Researcher: This site on HypA, an archaeal hydrogenase maturation factor, poses a mixed chemical problem: a strand with backbone groups available for hydrogen bonding lies beside a helix, amid both nonpolar and charged side chains. The binder is a nanobody.

Target sequence: MHEFSVMGQIVDSILEEAKKRQATKVESVDLELGDYTMLGEEQLRFAFQVLTKDTILANAALNVKHLKGRVKCRCGYDGNVPVGDDTLHKIAPILECPKCKGAAEIVEGRECIVRNIRMVVPDV

Starting nanobody: EVQLVESGGGVVQPGGSLRLSCAASGFTLSKYRMYWYRQAAGIERELIASILPDGSIDYVDSVKGRFTISRDNSENTMYLQMNSLRAEDTGLYYCASLIIKARGGPPISFPYWGQGTLVTVSS

The two are predicted to dock like this:
């Protein structure tokens, strides 16, 4: 499942950063989820809960914002292409230009971005 | 190896100025989204400024007009010029790069922070 693989990479990276900082608690994680990632928010939240069990992330809040996608096409189209439920969980979306029906190039919205990690670190 | 080293922090009186530096190694700074964060004691780490590869710059309202982000591509260094400093600007200042990880799925962007440089604004 794409969501578990993606969240696994995110959780591993967060735990590595927390260890580097000697964090004692992680309070929250801010995630920005691009529309063209084809990832489901509820599935990501479930993966987060499962993968963070018995870690310093176990009670951390997962804050998710959605980012609109944008495509460009050789025909001159530059804009959003809506994605339906039938494209969820695909690794690489195939987006059709609404103007010329050709394959459109994704220029925004294909990333899952960890924007911030709010940690409690020891005082010095 | 990717490294970010912040410097230029210190003690300054209210109304004073400081210039922070973020020296990057292991990557070309101008090709990545770059950020300044700060963290005051007892407060969560806050994003305060950004500069994107295309040169787009953004600031949070609390620092607009007082702070200026810039970069010097020949030195692979980002800067934060801080003017009209206030006591509430006290804290650890971090630079960060959003690095893309992709392993057969959608790209994942994750921030790499430096160790931080301490800014203290006190009378």
């Amino acid at each position: 499942m794409h969501e578990f693989s993606v969240m696994g990479q995110i959780v591993d990276s967060i735990l590595e950063e927390a260890k580097k900082r000697q964090a004692t608690k992680v309070e929250s994680v801010d995630l920005e989820l691009g529309d063209y990632t084809m990832l489901g928010e509820e599935q990501l939240r479930f993966a987060f809960q499962v993968l963070t069990k018995d870690t310093i992330l176990a009670n951390a809040a997962l804050n998710v914002k959605h980012l609109k996608g944008r495509v460009k096409c050789r025909c001159g189209y530059d804009g959003n292409v809506p994605v339906g439920d039938d494209t969820l969980h695909k690794i690489a979306p195939i987006l059709e230009c609404p103007k010329c029906k050709g394959a459109a190039e994704i220029v925004e919205g294909r990333e899952c971005i960890v924007r911030n990690i709010r940690m409690v670190v020891p005082d010095v | 190896e990717v490294q970010l080293v912040e410097s230029g922090g210190g003690v300054v009186q209210p109304g004073g100025s400081l210039r922070l530096s973020c020296a990057a190694s292991g990557f070309t700074l101008s090709k990545y989204r770059m950020y300044w964060y700060r963290q005051a004691a007892g407060i969560e780490r806050e994003l305060i400024a950004s500069i994107l590869p295309d040169g787009s710059i953004d600031y949070v309202d609390s620092v607009k007009g007082r702070f200026t982000i810039s970069r010097d591509n020949s030195e692979n260094t980002m800067y934060l010029q801080m003017n009209s400093l206030r006591a509430e600007d006290t804290g650890l200042y971090y630079c960060a790069s959003l690095i893309i990880k992709a392993r057969g799925g959608p790209p994942i962007s994750f921030p790499y922070w430096g160790q931080g440089t301490l800014v203290t604004v006190s009378s």

How do they meet?

Modeller: All structures and binding effects here are computed, and would need experiments to confirm them. Numbering is sequential along each chain, with no antibody scheme, and residues are the binder's unless marked as the target's.

CDR3 makes most of the interface. The backbone of P107 hydrogen-bonds with target C112, and that of S109 with target C112 and V114. L98, P106, I108, F110 and P111 supply nonpolar packing, while R33 in CDR1 forms a salt bridge with target E111.

Researcher: What does P106V do in the first round?

Modeller: It is predicted to weaken binding sharply. P106 rests against target V6, T37 and L39, whereas the valine variant has no reliable pose. Valine is also nonpolar, so the proline ring's shape or its restraint on the loop may be what matters. The start remains the running best.

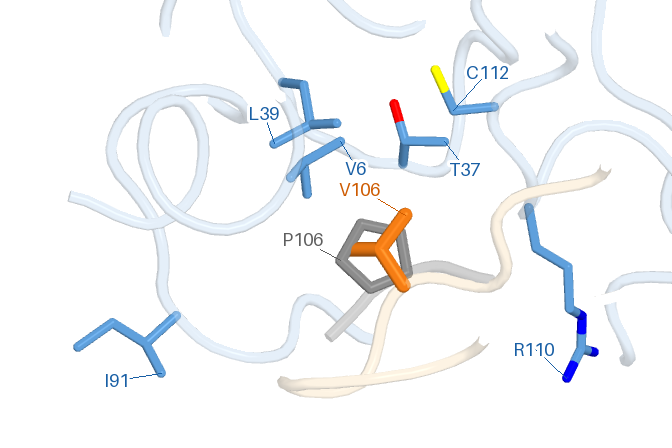
P106V near target V6, T37 and L39, with the old side chain gray, the new one orange and target residues blue. Dashes in these pictures mark polar contacts in a single prediction; the description keeps to bonds found in a majority of the models.

Researcher: What about K101A/S109I?

Modeller: The pair is strongly disfavored by the calculation. It removes the side chains that hydrogen-bond with target S13 and E111, respectively, and no dependable placement emerges. Either swap could be responsible, and neither is kept.

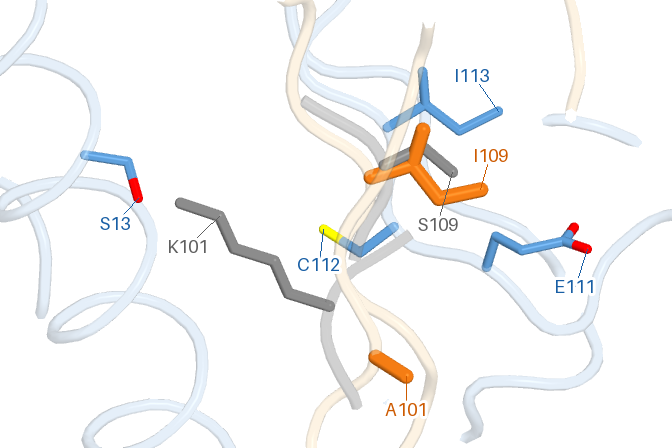
K101A/S109I with target S13, E111, C112 and I113.

Researcher: And S109G/F110L?

Modeller: The modelled interaction gets stronger, making this the running best. Glycine gives up serine's hydrogen bond to target E111 and its contact with target I113, but keeps the backbone pairing. Leucine still touches target S13 and V114, trading target I14 and I117 for target I10. Smaller side chains may let the loop settle more comfortably, though the round cannot separate their contributions.

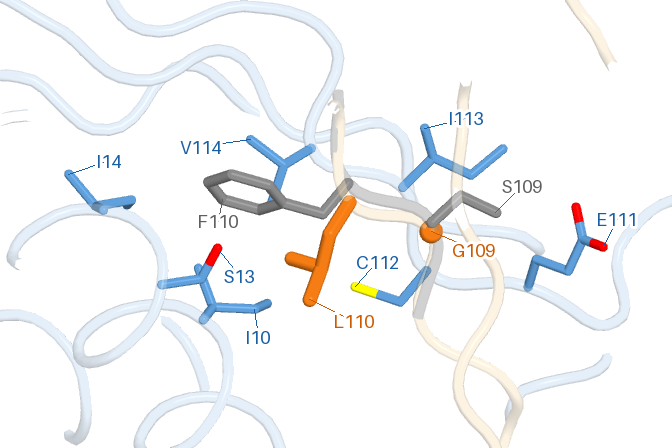
S109G/F110L with target I10, S13, I14, E111, I113 and V114.

Researcher: How does P111Q fare on that design?

Modeller: It is predicted to boost binding and joins the running best. Proline lies against target V114 but has no backbone NH to donate. Glutamine has one, and makes a backbone hydrogen bond there, plausibly extending the strand pairing. It also packs against and hydrogen-bonds with target R115.

The pose shifts as well. L110 and Y112 reach target E17, the tyrosine with a hydrogen bond, while framework Y37 loses its bond to the backbone of target R115 and E44 loses its salt bridge and packing with target R118.

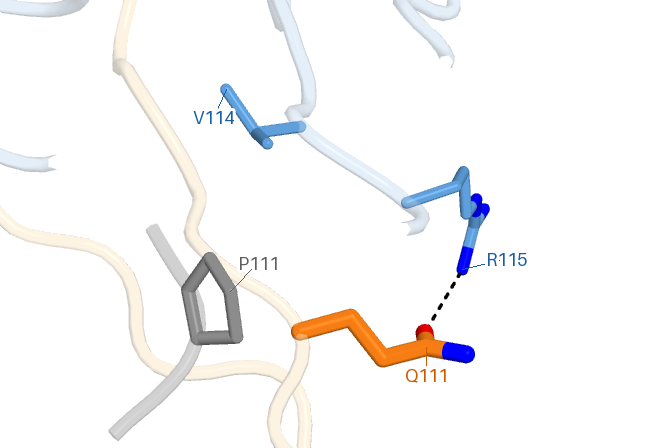
P111Q beside target V114 and R115.

Researcher: What happens with L110F/Q111A?

Modeller: It underperforms in silico by a wide margin and is dropped. Alanine retains the backbone bond and some contact with target R115, but loses the hydrogen bond to that arginine. Phenylalanine touches target S13 in place of target E17, from which Y112 also detaches. P106 gains contact with target L39. Backbone pairing alone seems insufficient to preserve the advantage.

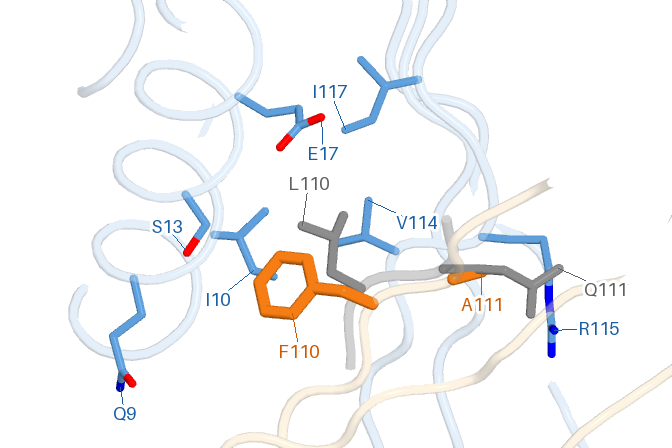
L110F/Q111A with target S13, E17, V114 and R115.

Researcher: How about I108L/G109L?

Modeller: The modelled interaction gets much weaker, so the running best stands. In that design, I108 sits against target V6, Q9 and I10 on the helix, and G109 pairs with the strand. The variant cannot be placed with confidence, leaving it unclear whether the trouble is altered branching at 108 or added bulk at 109.

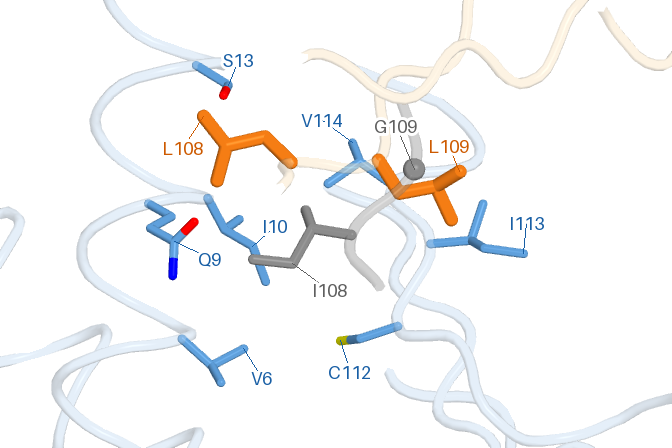
I108L/G109L laid onto the earlier design's pose, with target V6, Q9, I10, C112 and V114.

Researcher: What comes of R33K/Q111R?

Modeller: Together they are predicted to diminish binding greatly, and are set aside. Lysine preserves the salt bridge with target E111. Arginine keeps the backbone bond, touches target I113 and forms a salt bridge with target E32, but no longer hydrogen-bonds with target R115. P106 exchanges target V6 for target L39. A positive charge against target R115 may cost more than the new bridge returns, although R33K could also contribute.

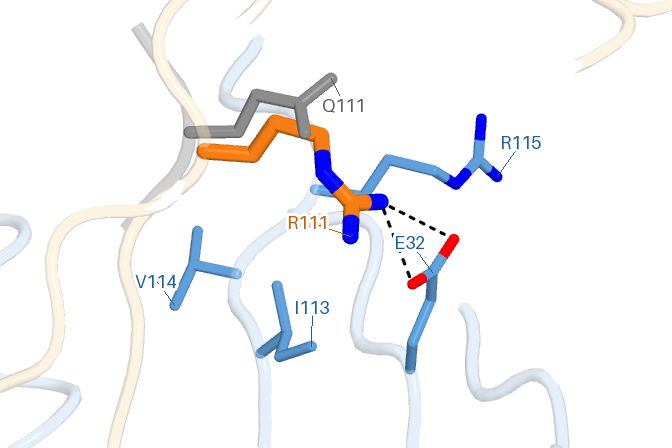
Q111R with target E32, I113, V114 and R115.

Researcher: And L98N/Y112M?

Modeller: The calculation heavily disfavors it, and both original residues stay. L98 covers target I113, while Y112 leans on and hydrogen-bonds with target E17. Asparagine is a polar substitute at a nonpolar contact, and methionine lacks tyrosine's hydroxyl. Either might hurt, but there is no trustworthy pose to inspect.

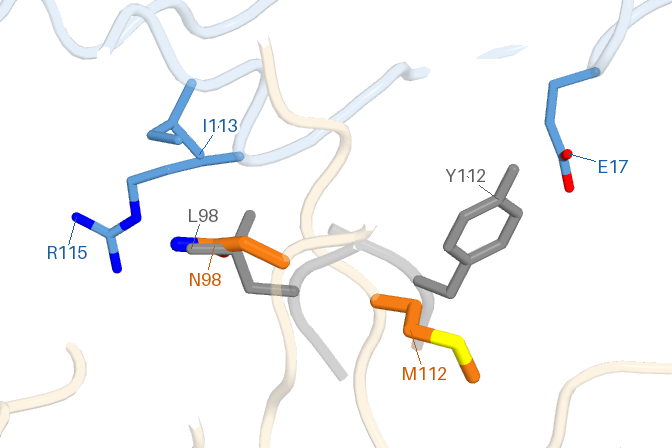
L98N/Y112M with target E17, I113 and R115.

Researcher: What does Q111E do?

Modeller: It is predicted to weaken binding markedly, so glutamine stays. Glutamate might seem a natural partner for target R115, yet the variant finds no well-defined pose. Perhaps the position needs the amide's ability to donate a hydrogen bond, or a charge is too costly to strip of water here.

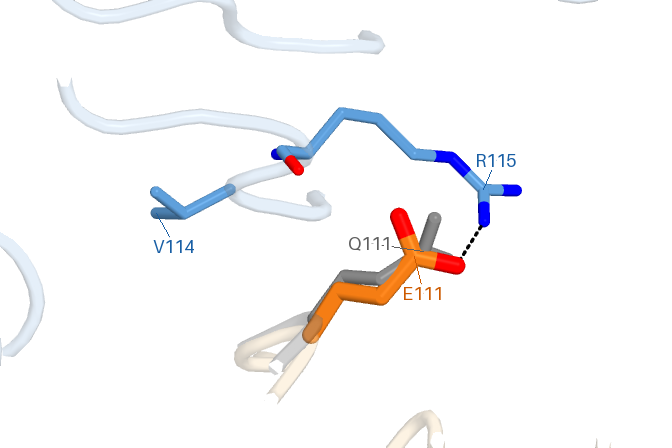
Q111E beside target V114 and R115.

Researcher: How does P106E/G109E turn out?

Modeller: It underperforms badly in silico and is discarded. Proline's packing against target V6 and T37 and glycine's strand pairing give way to an uncertain placement. The swaps put acids near a largely nonpolar patch and near target E111, so burial of charge and repulsion are both possible causes.

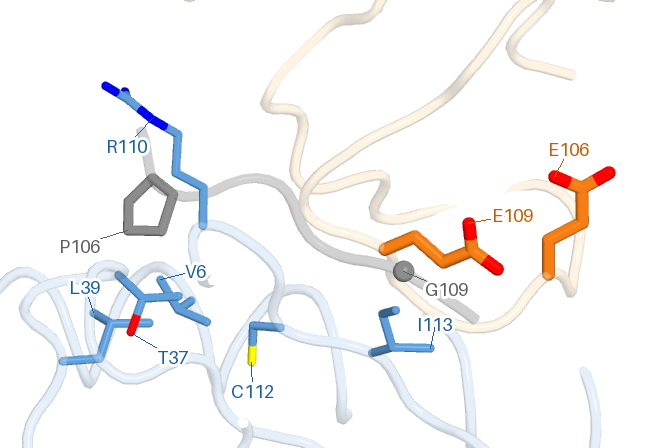
P106E/G109E with target V6, T37, L39, C112 and I113.

Researcher: What about G109Y?

Modeller: Tyrosine outperforms glycine in silico and enters the running best. The backbone bonds to target C112 and V114 persist, and the new side chain lies against target E111 and I113. L110 gains contact with target I117, while P107 loses contact with target E111. The flat ring probably helps by covering the strand's surface without disturbing the pairing.

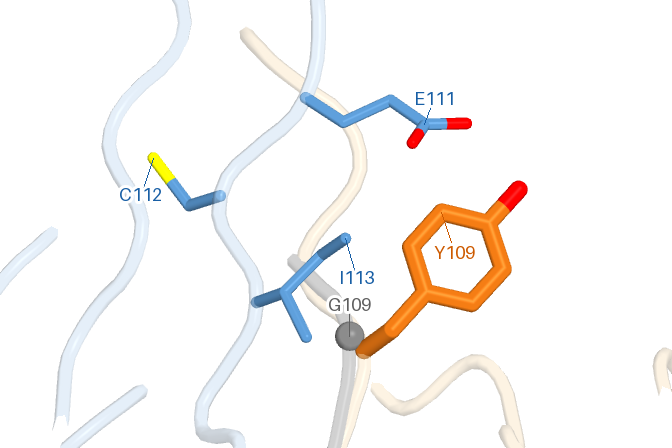
G109Y with target E111, C112 and I113.

Researcher: And L110E?

Modeller: The modelled interaction gets far weaker, and leucine is retained. It contacts target E17, V114 and I117, whereas the variant adopts a different pose, with its glutamate against target R110 and close to the like charge of target E111. Leucine's usual surroundings, nonpolar with an acid at the rim, likely suit a carboxylate poorly.

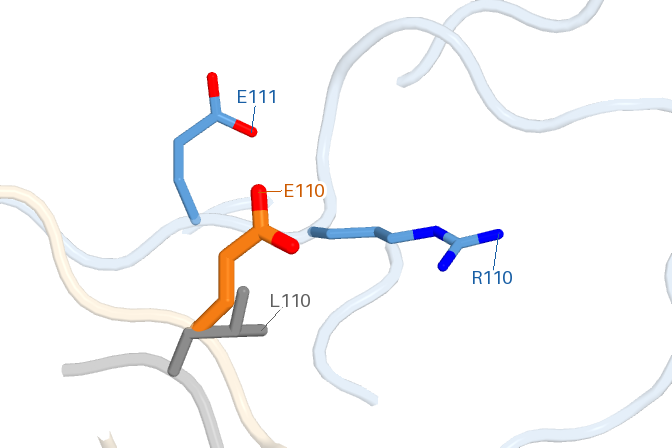
L110E with target R110 and E111, the old binder laid onto the new pose.

Researcher: What is the effect of K101Q?

Modeller: Predicted binding is essentially unchanged, and the running best keeps lysine. By now K101 touches target S13 and forms a salt bridge with target E17. Glutamine keeps only the former contact. Target E17 also loses L110's packing and Y112's hydrogen bond, while framework W113 gains a hydrogen bond to target N116. Those lost contacts appear either modest in value or compensated.

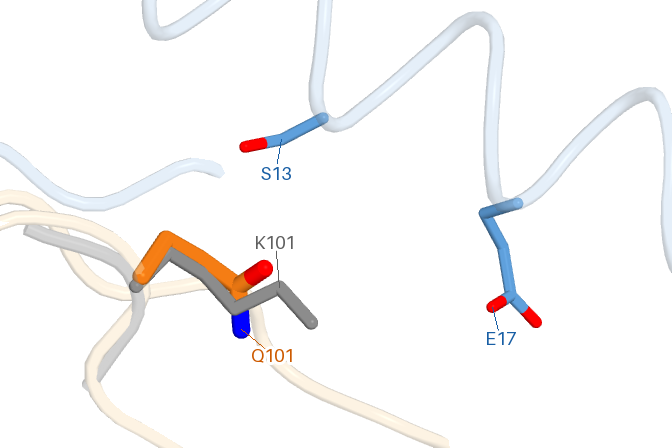
K101Q beside target S13 and E17.

Researcher: How does Y109T compare?

Modeller: It is strongly disfavored by the calculation, so tyrosine remains. No convincing pose is found. Threonine offers much less surface to spread over target E111 and I113, but size cannot be the whole explanation, since serine and glycine both support the pairing in earlier designs.

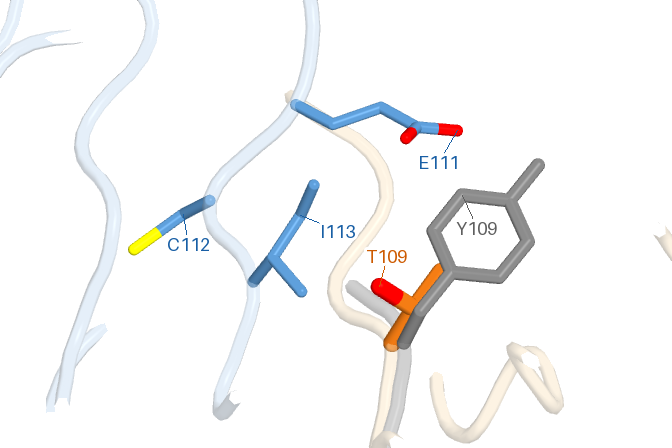
Y109T with target E111, C112 and I113.

Researcher: What happens with K101A/L110F?

Modeller: This pair is predicted to diminish binding substantially and is not carried forward. Alanine loses the salt bridge and only grazes target S13. Phenylalanine keeps target V114 and I117, and reaches target S13 and I14 instead of target E17. P107 regains target E111, but Y109 comes off target I113. Since losing the bridge is tolerated in K101Q, the larger ring or alanine's reduced packing is the likelier cause, though neither is isolated.

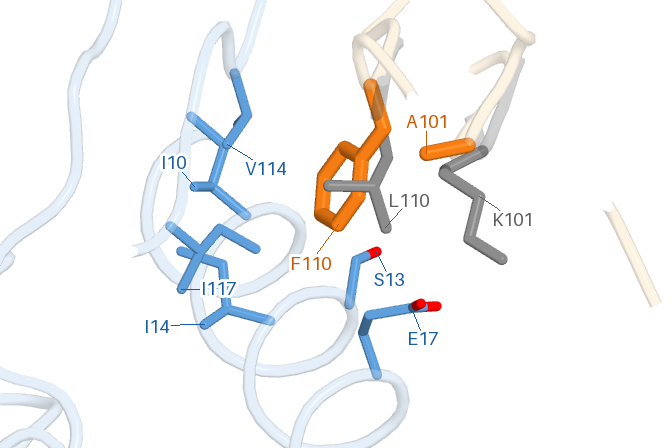
K101A/L110F with target S13, I14, E17, V114 and I117.

Researcher: And Y109I?

Modeller: The modelled interaction gets much weaker, leaving the running best as it is. Tyrosine's packing and backbone pairing have no reliably placed counterpart in the variant. Isoleucine and threonine both branch at the beta carbon. That usually suits strands, but here bulk so near the backbone may obstruct the fit.

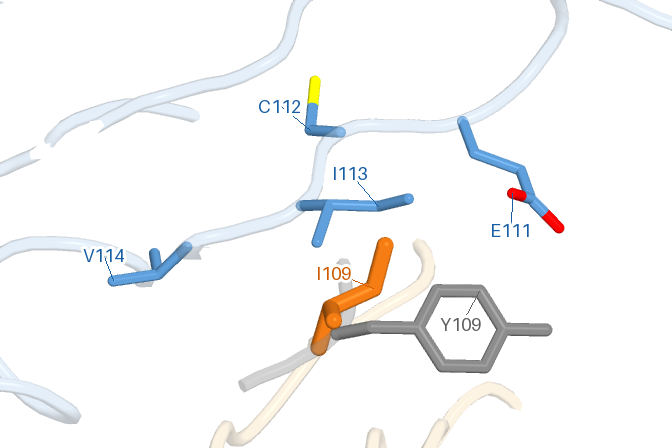
Y109I laid onto the earlier design's pose, with target E111, C112, I113 and V114.

Researcher: What about L98N/Y112T?

Modeller: It underperforms severely in silico and is dropped. Its pose is unresolved. Threonine has a hydroxyl but may be too short to reach target E17 as tyrosine does. This round shares L98N with L98N/Y112M, so poorer packing against target I113 could explain both, without ruling out a role for position 112.

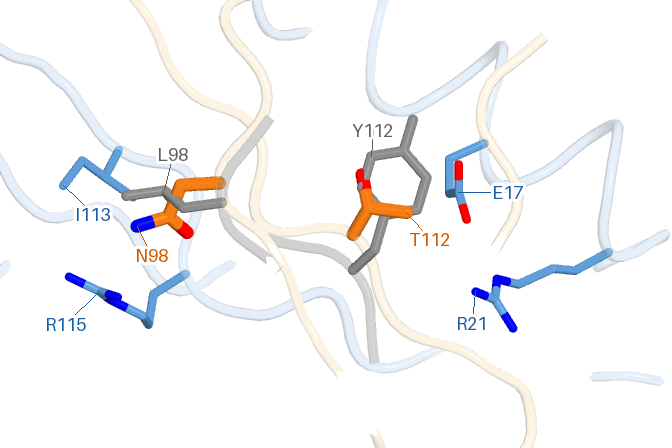
L98N/Y112T with target E17, R21, I113 and R115.

Researcher: Which design comes out best overall?

Modeller: The one carrying S109Y/F110L/P111Q relative to the start. Together these swaps are predicted to strengthen binding greatly, and the interface is modelled with confidence.

Its sequence: EVQLVESGGGVVQPGGSLRLSCAASGFTLSKYRMYWYRQAAGIERELIASILPDGSIDYVDSVKGRFTISRDNSENTMYLQMNSLRAEDTGLYYCASLIIKARGGPPIYLQYWGQGTLVTVSS

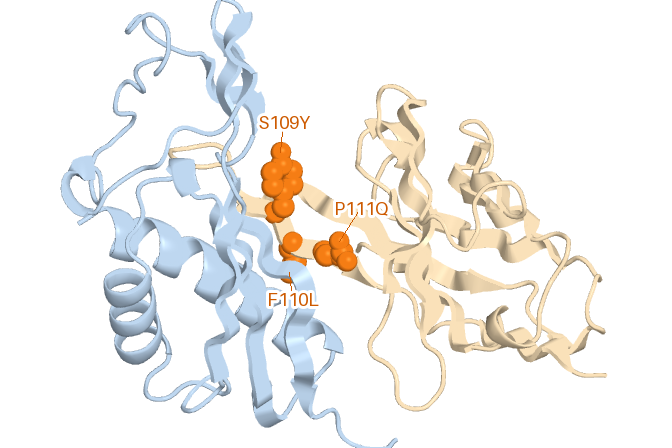
The whole final complex, with the target pale blue, the binder pale orange and the side chains of S109Y/F110L/P111Q as orange spheres.

Researcher: What does this target want from a binder?

Modeller: The predictions favor a CDR3 that pairs with the target strand at C112 and V114 through the backbones of binder positions 107, 109 and 111. Along that stretch they prefer a flat aromatic ring at 109 over target E111 and I113, a nonpolar leucine at 110 against target V114 and I117, and a neutral amide at 111 beside target R115.

Around that core, the favored design keeps proline at 106, nonpolar packing from L98 and I108, Y112 against target E17, and R33 paired with target E111. Of these, only the proline is examined by a swap of its own. Position 101 accepts glutamine about as well as lysine.

The calculations argue against valine at 106, beta-branched residues at 109, glutamate at 110 or 111, and proline at 111, where a backbone NH can pair. An opposite charge nearby on the target is not enough to make a charged swap favorable in these predictions.